# Fitting a minibinder around a loop phenylalanine of dihydroneopterin aldolase

The most distinctive residue of this site was a phenylalanine in a target loop, with a proline beside it and a tryptophan on a nearby strand. The target was dihydroneopterin aldolase from an Elusimicrobiota bacterium, possibly a single domain of it, and the binder was a 73-residue helical miniprotein.

Target sequence: MDAINVIGIELWLKLGCTPAERAFPQRVELDVRLEGDWAAAGRWDDLARSVDYAAVTAGLRRLLEKKPRRLLETVAEDAARWVLKRTPARAVGIKARKRALPGIRFAEVEIYRAAAR

Starting binder: MRQKAIDIIEKQKERLKDSEYLSGYNIVRNIIEFMEYVLNDDDSMTLKEKVELIQKADVKLEKIIKEYEEKAQ

That phenylalanine was Phe24, and binder helices 2 and 3 both rested against it. Helix 2 also reached the target's Trp12, Gln26, Arg99, Leu101 and Pro102. All structures and binding outcomes here were computed predictions, with nothing measured. Every substitution was in the binder, and each variant was compared with the baseline, the best design up to that point.

## Helix 2 opposite the target's Arg99

According to the structural model, changing arginine 29 to glycine and glutamate 33 to methionine greatly decreased binding, leaving no reliable pose. Both original side chains had met the target's Arg99, Arg29 by packing and Glu33 through a salt bridge. Glycine offers no side chain and tends to destabilize helices, while methionine cannot pair with a charge, so either could have been responsible.

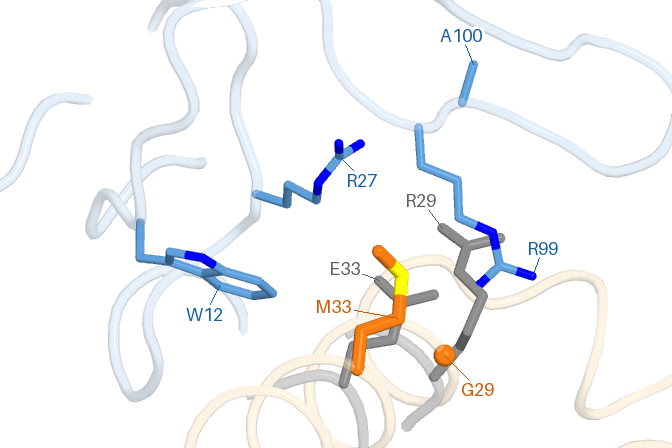
Arginine 29 to glycine and glutamate 33 to methionine near target Trp12, Arg27, Arg99 and Ala100, with old side chains gray, new ones orange and target residues blue. These views use one predicted model apiece and draw its polar contacts as dashes; the discussion ignores those that don't recur across predictions.

The predicted affinity conferred by arginine 29 to tryptophan alone trailed that of the baseline, and the complex could not be modeled with confidence. Removing a positive charge beside the target's Arg99 might have looked helpful, but arginine's long, flexible chain perhaps fitted where a rigid ring could not.

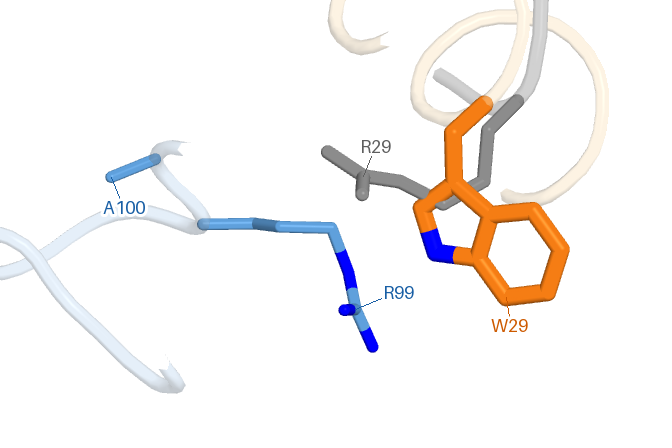
Arginine 29 to tryptophan beside target Arg99 and Ala100.

## The Phe24 patch and the binder loop before helix 2

Modeling suggested that, with phenylalanine 34 changed to tyrosine and lysine 60 to valine, the binder gained affinity, and this variant became the baseline. Tyr34 in helix 2 kept the packing against target Trp12, Phe24 and Pro25, while Val60 in helix 3 met Phe24 as lysine had. A compact hydrophobic residue plausibly suited that ring better, although the two substitutions were not separated.

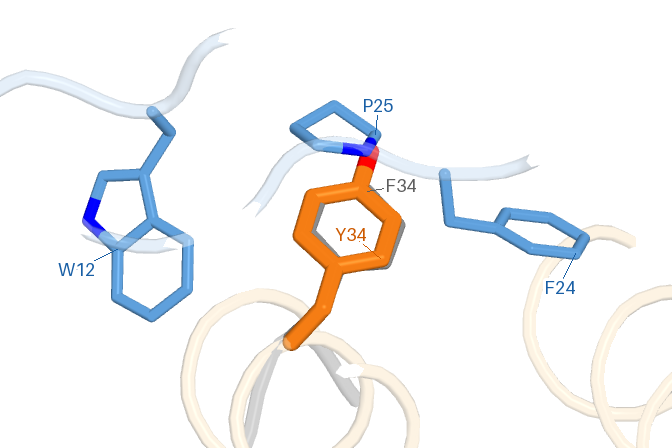
Phenylalanine 34 to tyrosine among target Trp12, Phe24 and Pro25.

Engineered in together, serine 19 to threonine, glutamate 20 to lysine, tyrosine 21 to asparagine and serine 23 to glutamate tightened predicted binding, and all were carried forward. These positions, in the loop and the start of helix 2, made no steady target contact before or after, so the contacts did not explain the gain.

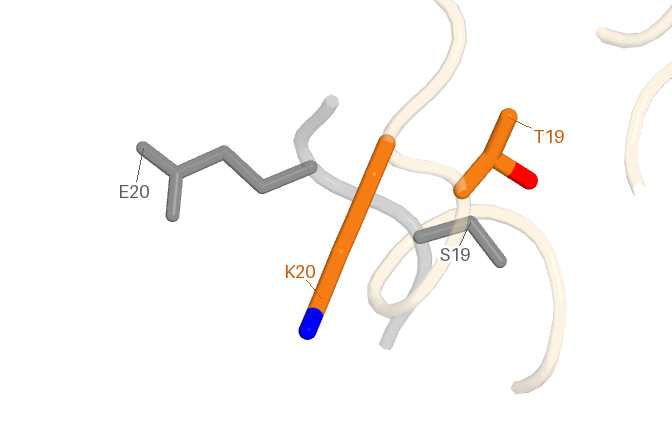
Serine 19 to threonine and glutamate 20 to lysine, with no target residue close enough to draw.

Tyrosine 25 to alanine, asparagine 26 to glutamate, tyrosine 37 to glutamine and leucine 53 to tryptophan made a much worse predicted binder, with no dependable pose. In helix 2, Tyr25, Asn26 and Tyr37 had packed against target Pro102, Leu101 and Trp12, respectively, while Leu53 in helix 3 only grazed Phe24. Losing aromatic surface, adding charge beside a leucine and adding bulk were all possible causes.

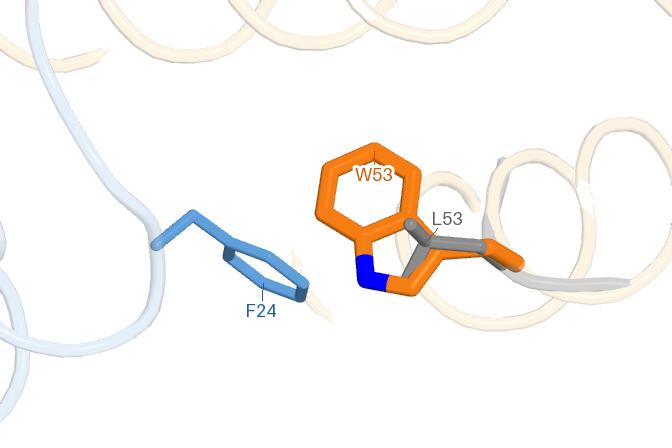
Leucine 53 to tryptophan near target Phe24, overlaid on the baseline's pose.

Computed affinity after tyrosine 34 to asparagine and lysine 56 to valine stood far below the baseline's, and the placement became uncertain. Lys56 in helix 3 had only brushed the target's Phe24, whereas Tyr34 had spanned Trp12, Phe24 and Pro25. I would suspect the small, polar asparagine, which could hardly cover those rings, though it was not tested alone.

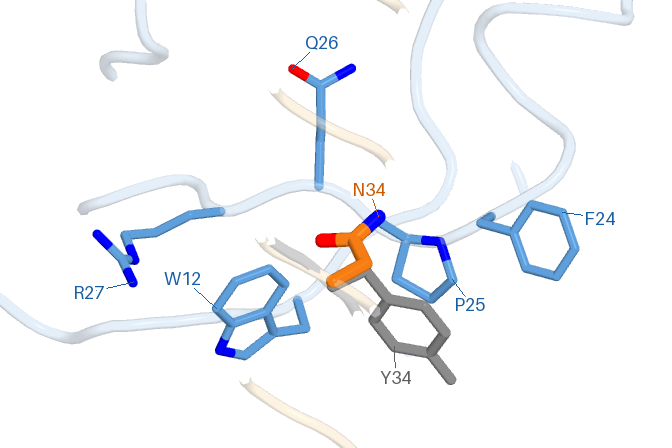
Tyrosine 34 to asparagine, overlaid on the baseline's pose, with target Trp12, Phe24, Pro25, Gln26 and Arg27.

## Helix 1 and the Trp12 side of the interface

In the structural model, glutamine 12 to methionine increased binding, giving a new baseline. Neither side chain at this helix 1 position made steady target contact. Elsewhere, the binder's Met35 came to pack against target Phe24, and its Glu23 approached the like-charged target Glu21. Any benefit was presumably indirect, perhaps through the packing of the binder's own helices.

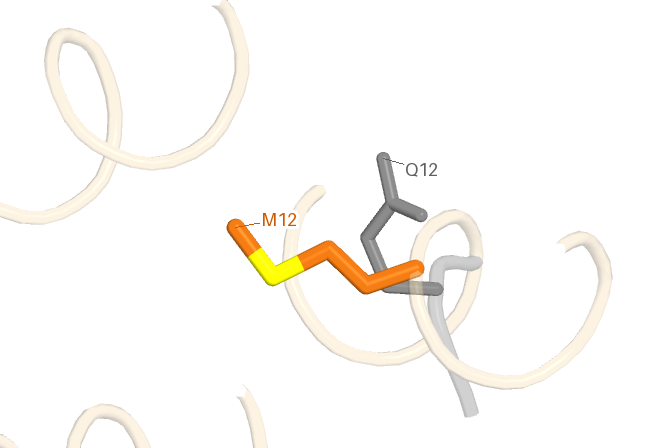
Glutamine 12 to methionine, with no target residue within drawing range.

The affinity predicted for tyrosine 37 to isoleucine fell far short of the baseline's. Isoleucine still touched the target's Trp12, but the binder's Asn30 lost its hydrogen bond to target Gln26, and Glu23 moved away from target Glu21. A short, branched side chain was probably a poor replacement for a flat ring against tryptophan, and may have shifted the helix.

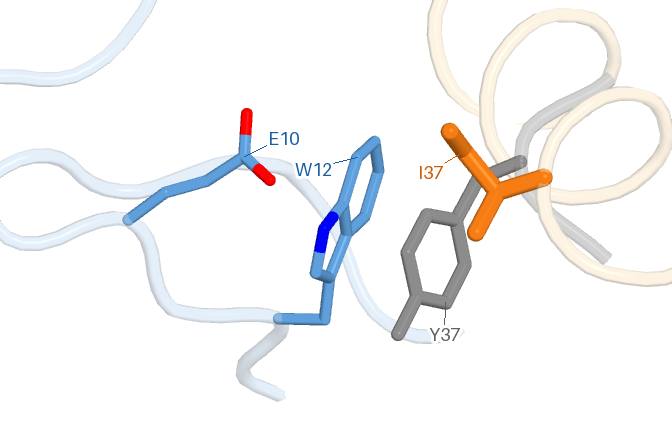
Tyrosine 37 to isoleucine beside target Glu10 and Trp12.

Modeling indicated that, with glutamate 23 changed to methionine, arginine 29 to isoleucine, tyrosine 37 to isoleucine and isoleucine 64 to glutamate, the binder lost much of its affinity. No trustworthy pose emerged. Ile37 had already been costly alone. The variant also removed Arg29, which by now hydrogen-bonded to the backbone of target Ala100, and put a charge where Ile64 in helix 3 had packed against target Ala20. Removing the like charge near target Glu21 did not compensate.

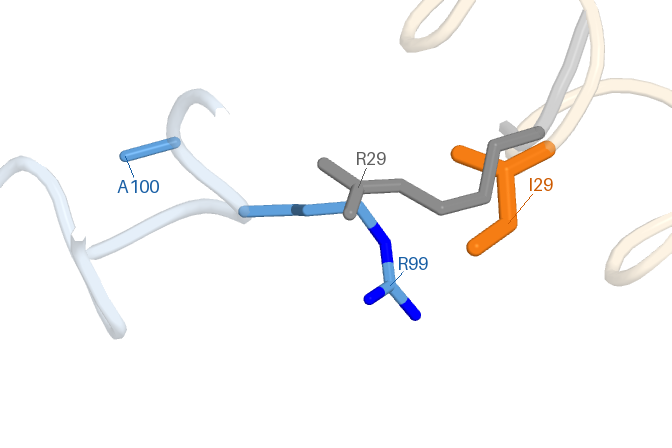
Arginine 29 to isoleucine next to target Arg99 and Ala100.

## Around the target's Phe24 and Ala20

Introduced into the baseline, methionine 35 to leucine left predicted binding about the same and was not kept. Leucine at this helix 2 position lacked methionine's steady contact with target Phe24. That contact therefore seemed dispensable, and an unlikely explanation for the earlier gain from Met12.

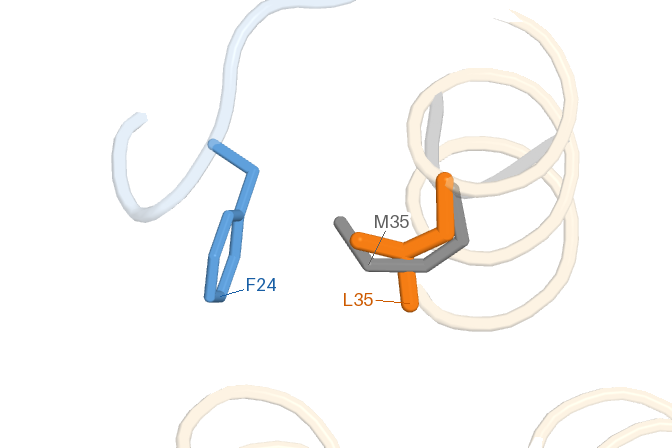
Methionine 35 to leucine near target Phe24.

Lysine 20 to glutamate with valine 60 to lysine, both reversions, gave a worse predicted binder. Position 20 stayed clear of the target, and Lys60 still packed against target Phe24. The result fitted a preference for valine beside that ring, but a contribution from the loop charge could not be excluded.

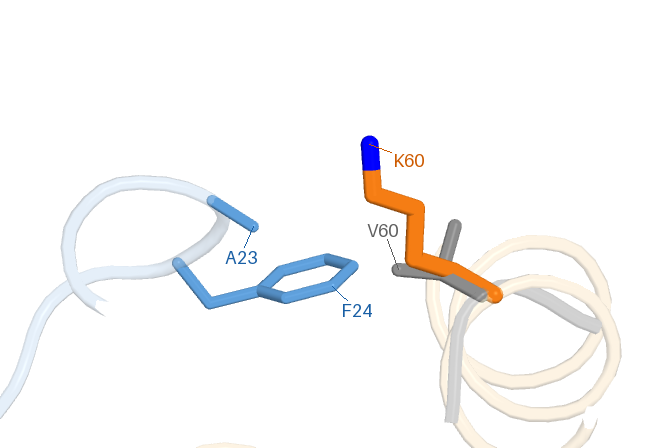
Valine 60 to lysine beside target Ala23 and Phe24.

Modeled affinity after glutamate 23 to alanine, isoleucine 27 to leucine, leucine 53 to lysine and valine 60 to alanine lay well below the baseline's. Ile27 in helix 2 had packed against target Ala20 and Glu21, but leucine reached only Ala20. Ala60 offered target Phe24 less surface, and Lys53 had no steady contact. Thinner hydrophobic packing may have outweighed any relief from removing Glu23's charge.

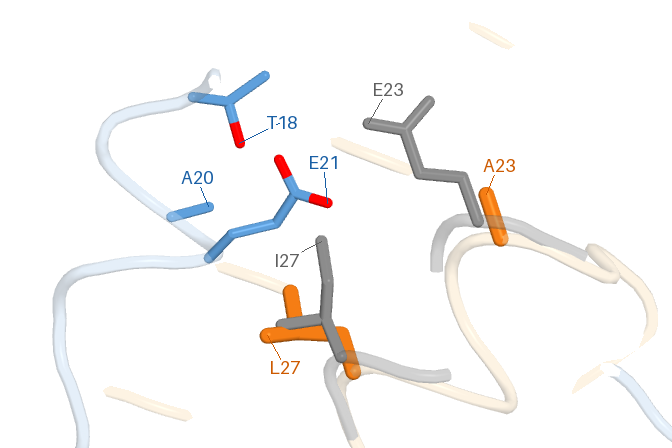
Isoleucine 27 to leucine and glutamate 23 to alanine near target Thr18, Ala20 and Glu21.

## The aromatic face of helix 2 and its neighbors

According to the model, tyrosine 25 to leucine with tyrosine 34 to asparagine sharply decreased binding, and no convincing pose remained. The variant removed the ring against target Pro102 along with the one against Trp12, Phe24 and Pro25. Asn34 had now appeared twice in heavy losses, which strengthened the suspicion without isolating it.

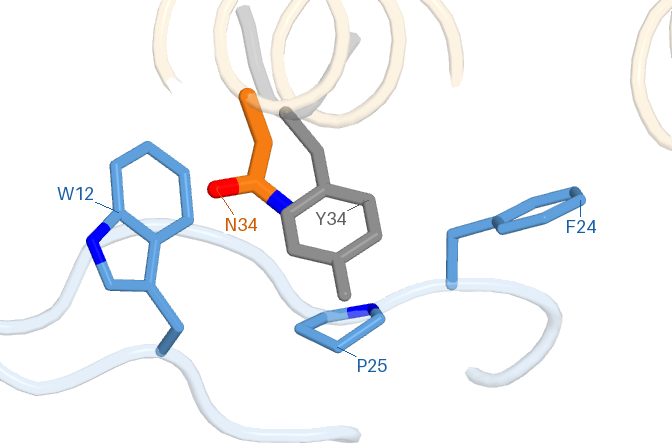
Tyrosine 34 to asparagine with target Trp12, Phe24 and Pro25, superimposed on the baseline's pose.

The computed affinity conferred by tyrosine 25 to serine, arginine 29 to glutamate, glutamate 33 to alanine and tyrosine 68 to phenylalanine trailed the baseline's. Glu29 formed a salt bridge with target Arg99, and Asn26 gained a hydrogen bond to the backbone of target Ala100. However, Arg29's packing and hydrogen bond disappeared, as did Glu33's salt bridge. Ser25 scarcely reached target Pro102, and position 68 lost its light touch on target Thr18 and Ala20. The new charge pair apparently could not repay these losses.

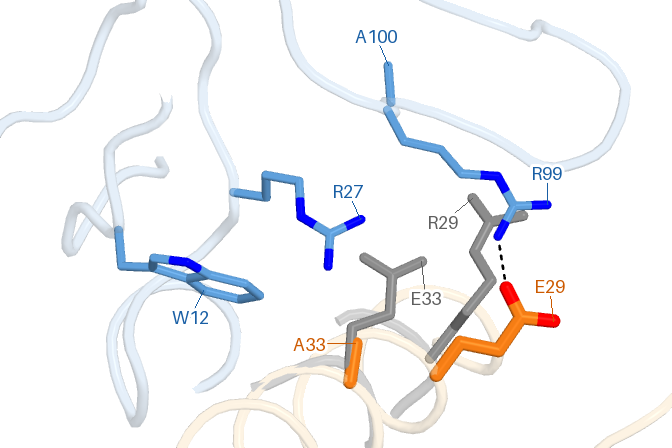
Arginine 29 to glutamate and glutamate 33 to alanine with target Trp12, Arg27, Arg99 and Ala100.

Modeling suggested that, on changing leucine 53 to isoleucine, the binder lost a great deal of affinity. The faint contact with target Phe24 vanished, as did Met35's packing on that ring. Those losses hardly explained so large a drop, especially as the Met35 contact had seemed expendable. Isoleucine's branching close to the backbone may have disturbed helix 3.

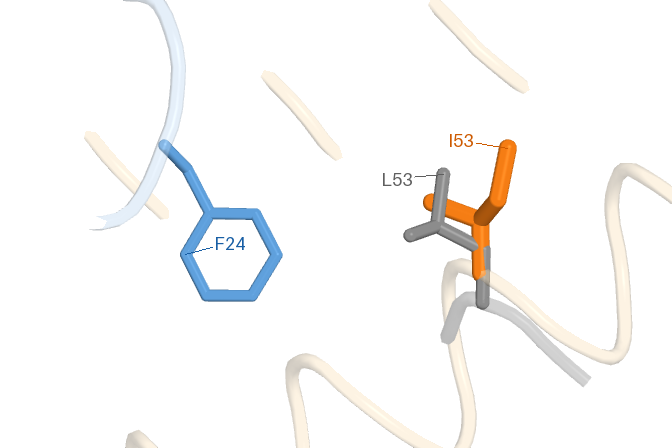
Leucine 53 to isoleucine near target Phe24.

Built into the baseline, tyrosine 37 to phenylalanine roughly preserved predicted binding, and tyrosine was retained. Phenylalanine still packed against target Trp12, and the binder's Glu33 gained a salt bridge to target Arg27. Set beside the isoleucine variant, this suggested that the aromatic ring mattered and the hydroxyl did not.

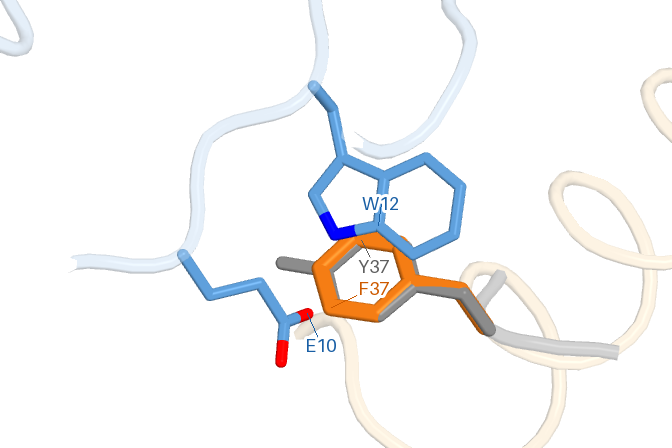
Tyrosine 37 to phenylalanine beside target Glu10 and Trp12.

Asparagine 26 to alanine made a better predicted binder and became the baseline. Both residues packed against target Leu101. Alanine's methyl group probably suited that nonpolar neighbor better than an amide did, and alanine also favors a helical backbone.

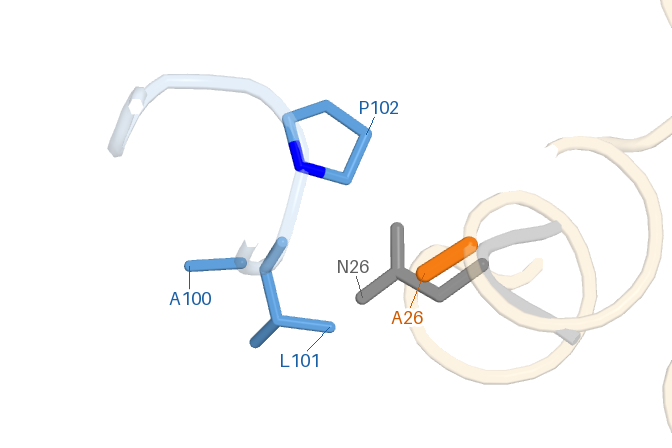
Asparagine 26 to alanine next to target Ala100, Leu101 and Pro102.

Predicted affinity after tyrosine 25 to lysine, glutamate 33 to glutamine, tyrosine 34 to tryptophan and tyrosine 68 to lysine stood far below the baseline's. Lys25 and Trp34 kept their predecessors' partners, and Lys68 grazed target Ala20. Gln33 packed against target Trp12 and Arg27, giving up the Arg99 salt bridge. Ile27 lost target Ala20 and Met35 lost target Phe24, perhaps because the bulkier tryptophan displaced the helix, though no single substitution could be blamed.

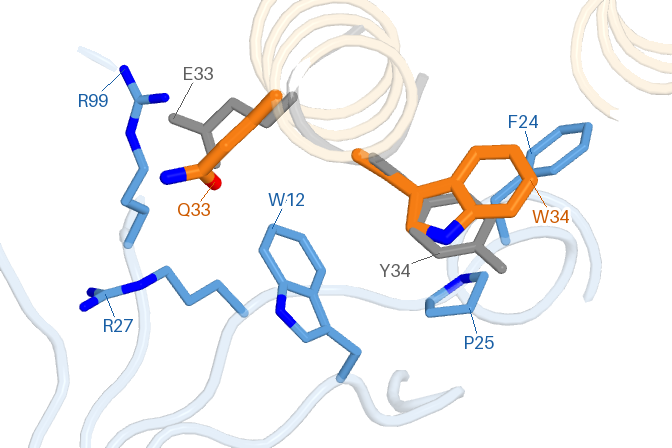
Tyrosine 34 to tryptophan and glutamate 33 to glutamine with target Trp12, Phe24, Pro25, Arg27 and Arg99.

## What this surface asked of a binder

The best design overall was the Ala26 variant, which also carried Met12, Thr19, Lys20, Asn21, Glu23, Tyr34 and Val60. Its interface was modeled with confidence, and its predicted binding was far better than that of the starting design.

Final binder: MRQKAIDIIEKMKERLKDTKNLEGYAIVRNIIEYMEYVLNDDDSMTLKEKVELIQKADVVLEKIIKEYEEKAQ

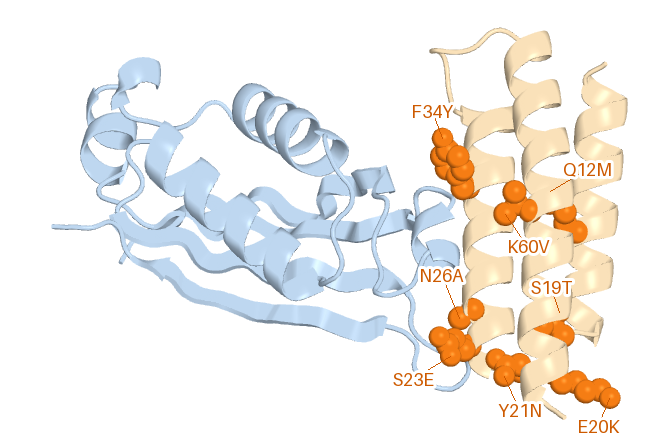
The final complex, with the target pale blue, the binder pale orange and side chains that differ from the start as orange spheres.

The predictions favored a largely nonpolar cradle for the target's Phe24, built from binder Ile31, Tyr34, Ala57 and Val60, with Ile27 and Ile64 covering target Ala20. Single substitutions supported an aromatic ring at binder position 37 against target Trp12, a small alanine at 26 against target Leu101, and leucine over isoleucine at 53. Arginine was preferred at 29 despite the like charge of target Arg99.

On evidence from combined substitutions, the predictions also favored tyrosine at 25 against target Pro102, a six-membered aromatic ring at 34, and glutamate at 33 to pair with target Arg99. Binder Asn30, which hydrogen-bonded to target Gln26, was never varied. The changes to avoid, as modeled, were trading the helix 2 rings for small or polar side chains, adding charge to the hydrophobic contacts of helix 3, and replacing Arg29 merely to relieve an apparent repulsion.